The surface this binder covers consists of a helix face and a neighbouring loop on a tetratricopeptide repeat protein from Deinococcus. The binder, a 74-residue minibinder, lies against it with its second and third helices. All structures and binding changes here are computed by a model rather than measured.

The target sequence: MKPSLSAAADALHTAEQAWAAGKPQRARPQLEQALDLLTRLRPSQDRDALLARTHLGLHQLSEQAGQQGRSERHLRWGVSYARTAGDGAVRTYAQEMWNRWQSHSRQ

The starting binder: MSENLSKKEKIKLLKKIAKERLAFMKKNGMKEEYEIFKWRVEYAGDNLKKLEALALNLAEHIEFWKIKKAKKEN

Predicted complex (target, then binder):
């Protein structure tokens, strides 16, 4: 598939719909496709917003699957991209997920 | 002296900090992080808010790497 912000956004939207429908196994391939497409694009605020959302989705899936290393890595990248996304809602969402994760990981 | 750095002075300082943290990543084999952040820092240009966010991001990724390395050694 040709990498573009539009193609990545479409894959992300499909994944988010699958997640909302309670079908995380259907969401994961779309999130992975979105991530692959986005990493091929030049940096931009729109790219960072999509990367943040994609990583946070993969964090949630990895958390459900008990994949702690992958879950933490995706959360860290999600927070990282949210900070440069220029979108306050994405940044707030990423911070909330980070705070919840830190509370459970306290040891 | 000034109580606050000017915007231009802050940008210069943050670029220096980013360069130092990128050098740390390269020296310590953090190849994926280095390549990704090198491009993001370059693209940020003189945007103060982006440089501030990236400096924090770089520090956090380095701290995670240090924690992971310390756990392997213990």
């Amino acid at each position: 598939m040709k990498p573009s912000l539009s193609a990545a956004a479409d894959a992300l939207h499909t994944a988010e719909q699958a997640w909302a429908a309670g079908k995380p196994q259907r969401a994961r391939p779309q999130l992975e496709q979105a991530l692959d497409l986005l990493t091929r694009l030049r940096p931009s605020q729109d790219r960072d917003a999509l990367l943040a959302r994609t990583h946070l989705g993969l964090h949630q899936l990895s958390e459900q699957a008990g994949q702690q290393g992958r879950s933490e890595r995706h959360l860290r990248w999600g927070v990282s991209y949210a900070r440069t996304a220029g979108d306050g809602a994405v940044r707030t969402y990423a911070q909330e997920m980070w705070n919840r994760w830190q509370s459970h990981s306290r040891q | 002296m000034s109580e606050n750095l000017s915007k231009k002075e802050k940008i210069k300082l943050l670029k220096k900090i980013a360069k130092e943290r990128l050098a740390f990543m390269k020296k310590n084999g953090m190849k994926e992080e280095y390549e990704i952040f090198k491009w993001r820092v370059e693209y940020a240009g003189d945007n103060l808010k982006k440089l501030e966010a990236l400096a924090l991001n770089l520090a956090e990724h380095i701290e995670f790497w240090k924690i992971k390395k310390a756990k392997k050694e213990n």

Each design makes mutations in the parent sequence, meaning the best binder so far.

Binder Lys50, in helix 3, rests against target Gln45. What does Lys50Leu do to predicted affinity? It raises it sharply, and this design becomes the parent sequence. Leucine keeps the Gln45 contact and also reaches target Thr84, suggesting that an uncharged side chain settles between them better than lysine.

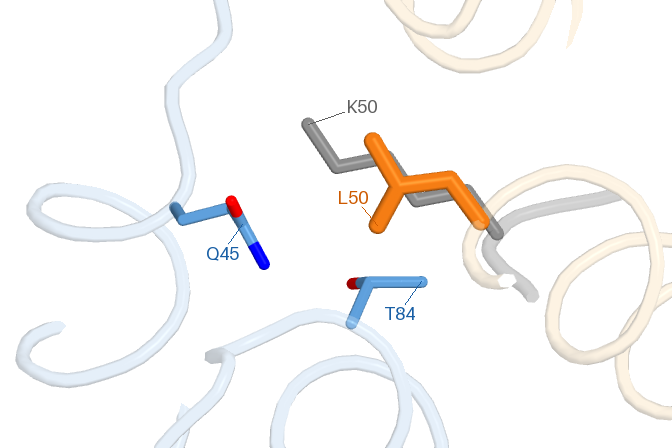
Lys50Leu beside target Gln45 and Thr84, with the old side chain gray, the new one orange and target residues blue. Each close-up shows one of several predicted models, with close polar atoms joined by dashes; the discussion ignores those that don't recur across predictions.

Binder Ala53 sits against target Arg83. Does Ala53Val improve predicted affinity? No, it drops steeply. Valine adds a contact with target Thr84, but binder Leu50 loses target Gln45 and binder Leu56 loses target Arg83. The extra bulk probably wedges the helices apart.

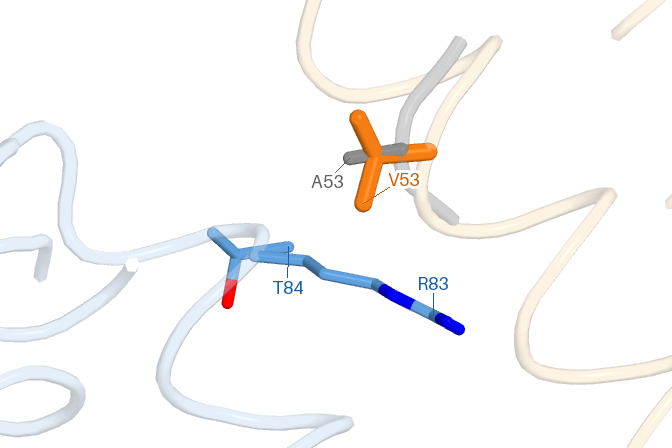
Ala53Val beside target Arg83 and Thr84.

Binder Trp39, in helix 2, covers target Leu41, Arg42 and Pro43, while binder Leu50 meets target Gln45 and Thr84. Is Trp39Ala with Leu50His an upgrade or a downgrade? Neither: the prediction is a sideways move, so the parent sequence stays. Ala39 only grazes Pro43, while His50 keeps both of leucine's partners and hydrogen-bonds to Gln45. The tryptophan may be dispensable, or the two effects may cancel.

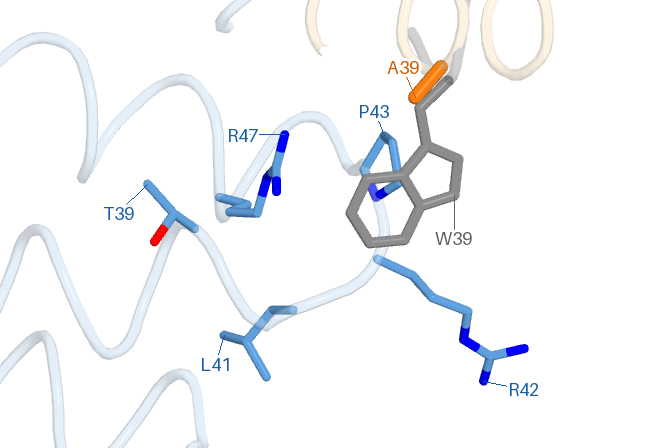
Trp39Ala beside target Leu41, Arg42 and Pro43.

Binder Arg40, in helix 2, lies against target Tyr81 and hydrogen-bonds to target Thr84 and to both the side chain and backbone of target Ser80. Is Arg40Val worth synthesizing? No, it is predicted to bind far worse. The model cannot place this binder reliably, plausibly because valine is short and its side chain makes no hydrogen bonds.

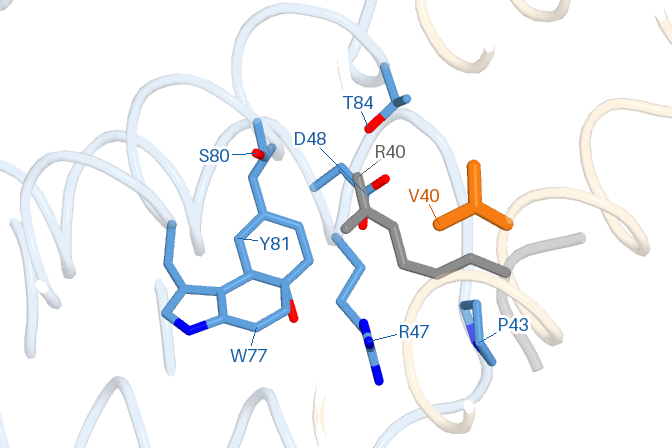
Arg40Val with target Ser80, Tyr81 and Thr84.

Binder Glu60, in helix 3, forms a salt bridge with target Arg83, and binder Trp39 spans target Leu41 to Pro43. What do Trp39Phe and Glu60Ser together do to predicted affinity? They reduce it greatly. Phe39 hardly reaches Pro43, and Ser60 merely brushes target Arg76 and Arg83. That arginine also trades packing with binder Leu56 for binder Asn57. The lost salt bridge is a likely culprit, though neither mutation is tested alone.

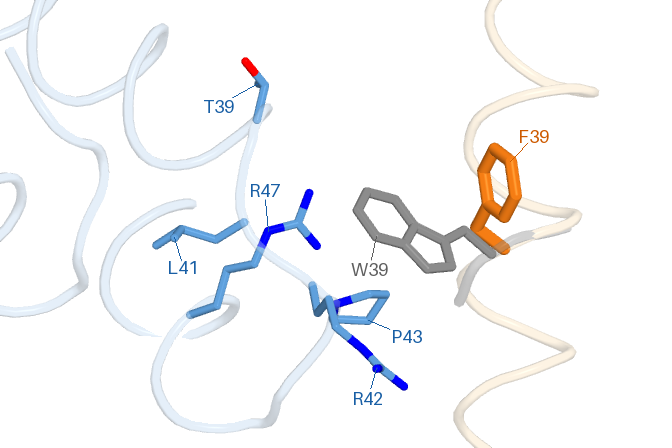
Trp39Phe beside target Leu41, Arg42 and Pro43.

Does Ala53Gly, which removes the binder methyl group resting on target Arg83, improve predicted affinity? No, it drops. Glycine makes only faint contact with target Arg83 and Thr84, and it tends to destabilize helices. With valine also losing, alanine looks like the size this spot accommodates.

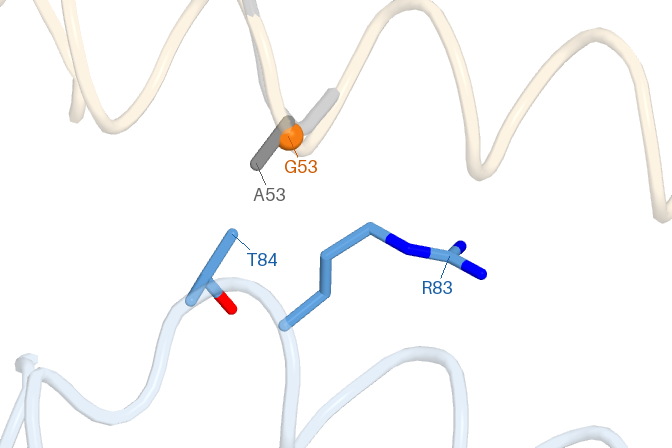
Ala53Gly beside target Arg83 and Thr84.

Binder Ile36, in helix 2, leans on target Trp77. Is Ile36Met an upgrade or a downgrade? A large predicted downgrade. Methionine still touches Trp77, so the contacts alone do not explain the loss.

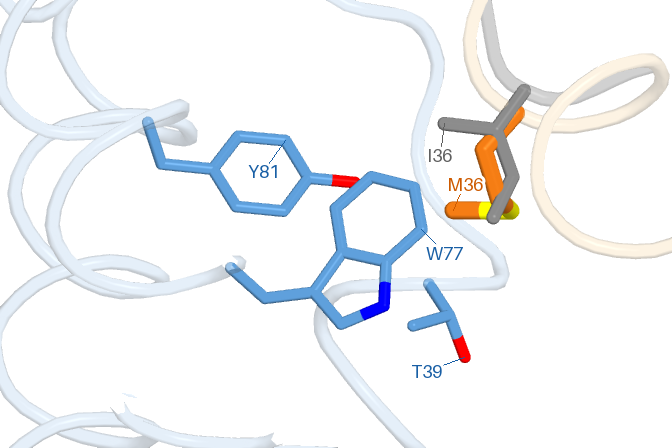
Ile36Met near target Trp77 and Tyr81.

Binder Asn57 hydrogen-bonds to target Ser80 and Arg83, a helical turn from the salt bridge between binder Glu60 and that same arginine. Is Asn57Tyr with Glu60Gln worth making? No, computed binding is much weaker, and no dependable pose emerges. A bulky ring could disrupt the hydrogen bonds, and glutamine lacks the charge for a salt bridge, but their effects cannot be separated.

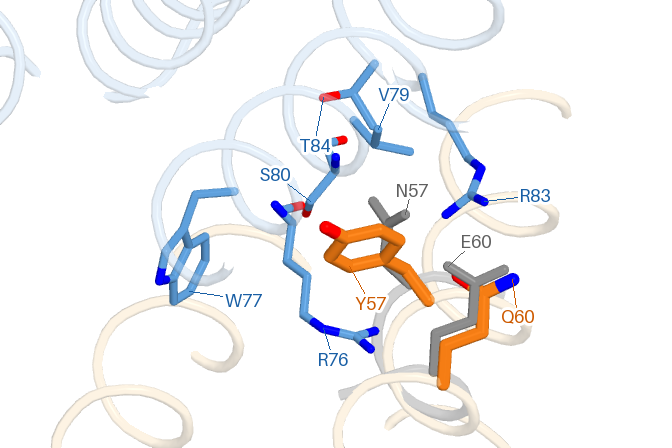
Asn57Tyr and Glu60Gln, overlaid on the parent's pose, near target Ser80 and Arg83.

Binder Arg40 engages target Ser80, Tyr81 and Thr84. What does Arg40Lys do to predicted affinity? It leaves it about the same, and the parent sequence keeps arginine. Lysine gives up Ser80 but retains Tyr81 and the Thr84 hydrogen bond, and adds a salt bridge to target Asp48. Binder Asn57 also gains packing against target Arg83. A long, positive side chain appears to be what matters here.

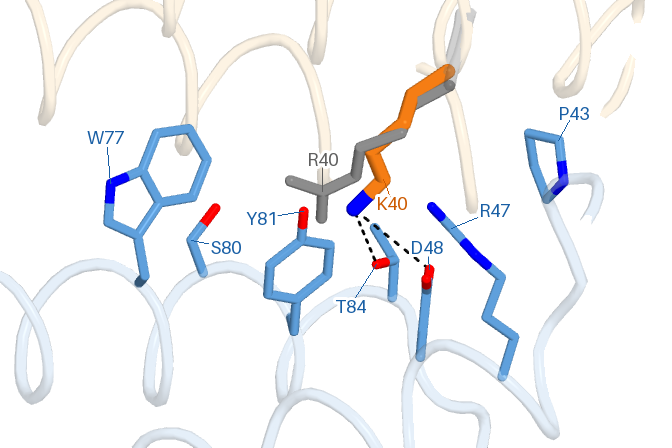
Arg40Lys with target Asp48, Ser80, Tyr81 and Thr84.

Binder Glu33, in helix 2, lies against target Trp77. Does Glu33Gly improve modelled affinity? No, it falls a long way, and the binder's placement becomes uncertain. Glycine may both uncover the tryptophan and loosen the helix.

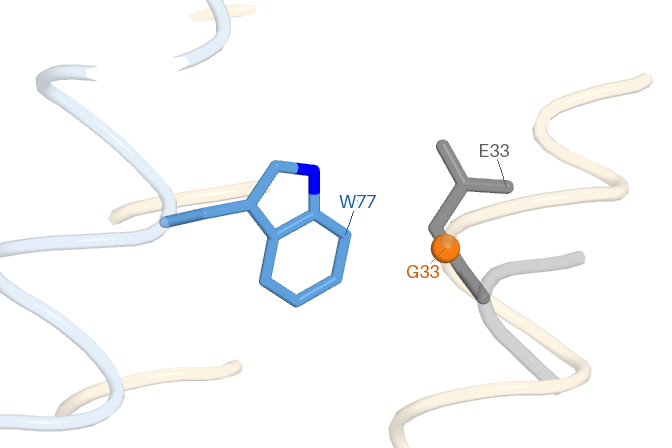
Glu33Gly beside target Trp77.

Binder Leu50 touches target Gln45 and Thr84. Is Leu50Ile an upgrade or a downgrade? A predicted upgrade, and it joins the parent sequence. Isoleucine keeps only Thr84, while binder Tyr43 leaves target Ser44 to touch and hydrogen-bond with target Arg42. The benefit may come from this small shift along the loop.

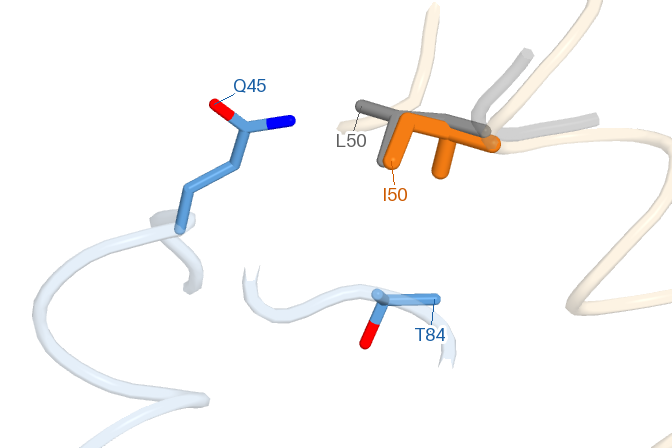
Leu50Ile beside target Gln45 and Thr84.

Binder Phe64, in helix 3, contacts target Glu72 and Arg76, and binder Trp39 still covers target Leu41 to Pro43. Is Trp39Ala with Phe64Ala worth synthesizing? Likely yes: predicted binding tightens, and both mutations carry forward. Ala64 keeps Arg76, while Ala39 just skims Pro43. Binder Tyr43 returns from target Arg42 to Ser44, and binder Ile50 loses target Thr84. The thinner contacts do not explain the gain, and neither mutation can take sole credit.

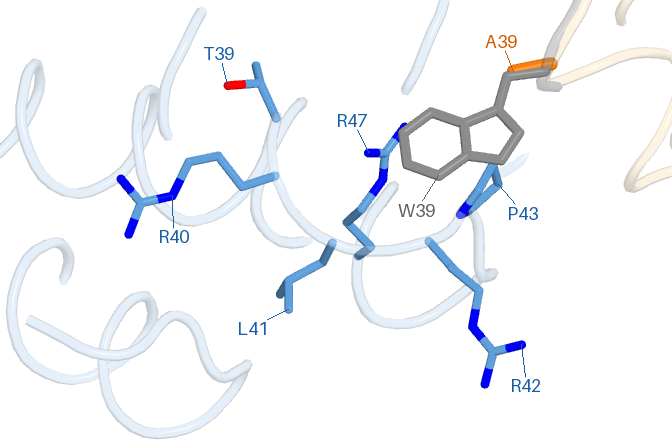
Trp39Ala near target Leu41, Arg42 and Pro43.

What does Glu33Lys, which reverses the binder's charge next to target Trp77, do to predicted affinity? It reduces it severely, leaving no trustworthy pose. Lysine is long and comfortable in helices, yet it fails as glycine does. Glutamate's negative charge may therefore matter on this arginine-rich surface.

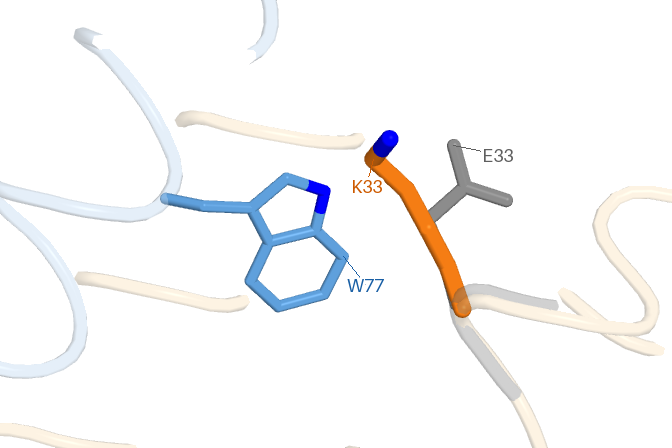
Glu33Lys, overlaid on the parent's pose, beside target Trp77.

Binder Ile36 still rests on target Trp77 in the updated parent sequence. Does Ile36Met improve predicted affinity in this setting? No, it drops, although methionine keeps Trp77 and binder His61 gains a contact with target Arg76. Losing in both backgrounds hints that rigid, branched isoleucine fits the ring better than flexible methionine.

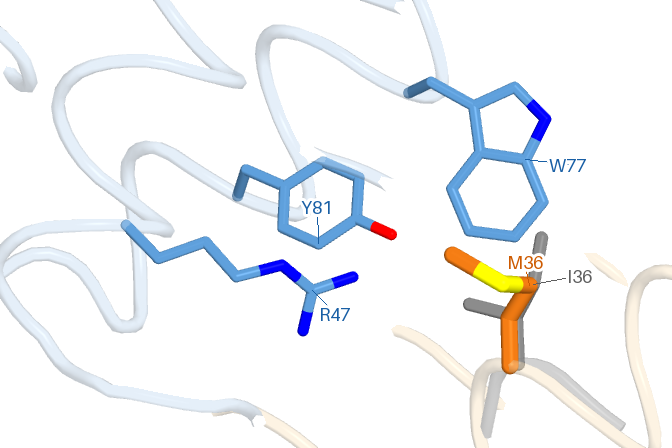
Ile36Met near target Arg47, Trp77 and Tyr81.

Binder Leu54 sits against target Thr84, and binder Glu60 pairs with target Arg83. Is Leu54Ile with Glu60Asp an upgrade or a downgrade? The model predicts a downgrade. Asp60 preserves the salt bridge, but Ile54 scarcely reaches Thr84. Looser packing, a less favourable geometry for the shorter acid, or both could be responsible.

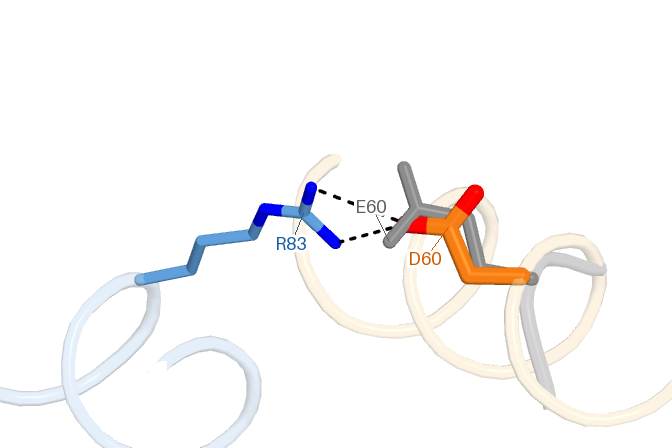
Glu60Asp beside target Arg83.

Binder Phe37, in helix 2, presses against target Trp77. Is Phe37Met worth making? Likely yes: it is expected to bind more tightly, and it enters the parent sequence. Methionine holds the Trp77 contact, and binder His61 gains a hydrogen bond to target Ser80. A pliable chain in place of the ring may let its neighbours settle closer.

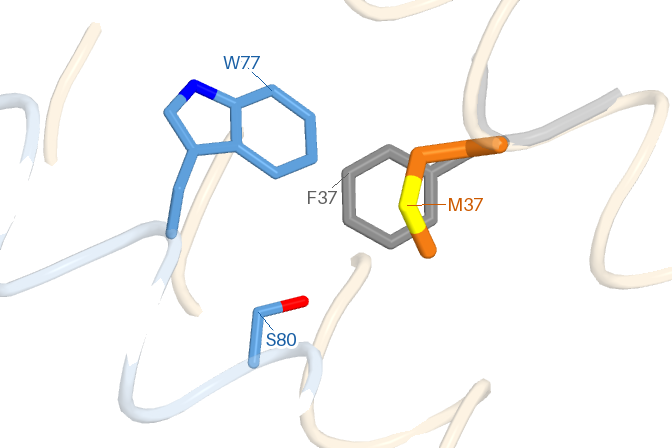
Phe37Met with target Trp77 and Ser80.

The best design overall carries Phe37Met, Trp39Ala, Lys50Ile and Phe64Ala. It has a confidently modelled interface and is predicted to bind far better than the starting binder.

Its sequence: MSENLSKKEKIKLLKKIAKERLAFMKKNGMKEEYEIMKARVEYAGDNLKILEALALNLAEHIEAWKIKKAKKEN

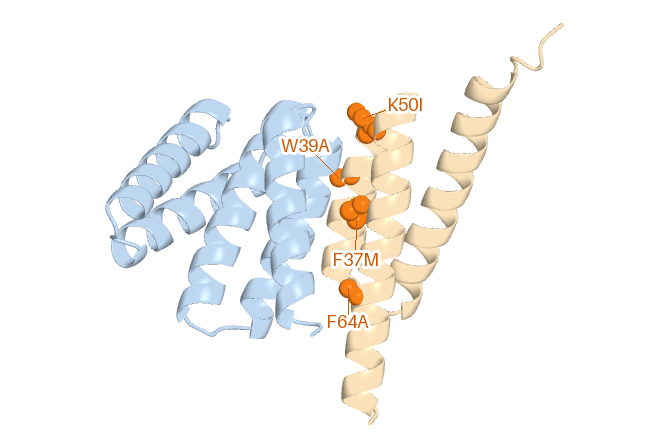
The whole final complex, with the target pale blue, the binder pale orange and side chains that differ from the start as orange spheres.

The predictions favor a binder that surrounds target Trp77 and satisfies the polar groups of target Ser80, Arg83 and Thr84. Binder Glu33, Ile36, Met37 and His61 do the first job. Keep the acid at 33, avoiding glycine or lysine, and keep branched isoleucine at 36. Methionine helps at 37 but hurts next door.

The second job calls for a long, positive side chain at binder position 40, either arginine or lysine. Binder Leu54, Asn57 and Glu60 are also best retained, though the evidence for them comes only from paired mutations. Position 53 favors alanine over both valine and glycine.

At the edges, the predictions favor an uncharged residue over lysine at binder position 50, with isoleucine the best of those tried. Positions 39 and 64 do better as a pair of alanines than as large aromatics, so avoid adding bulk simply to touch more of the target.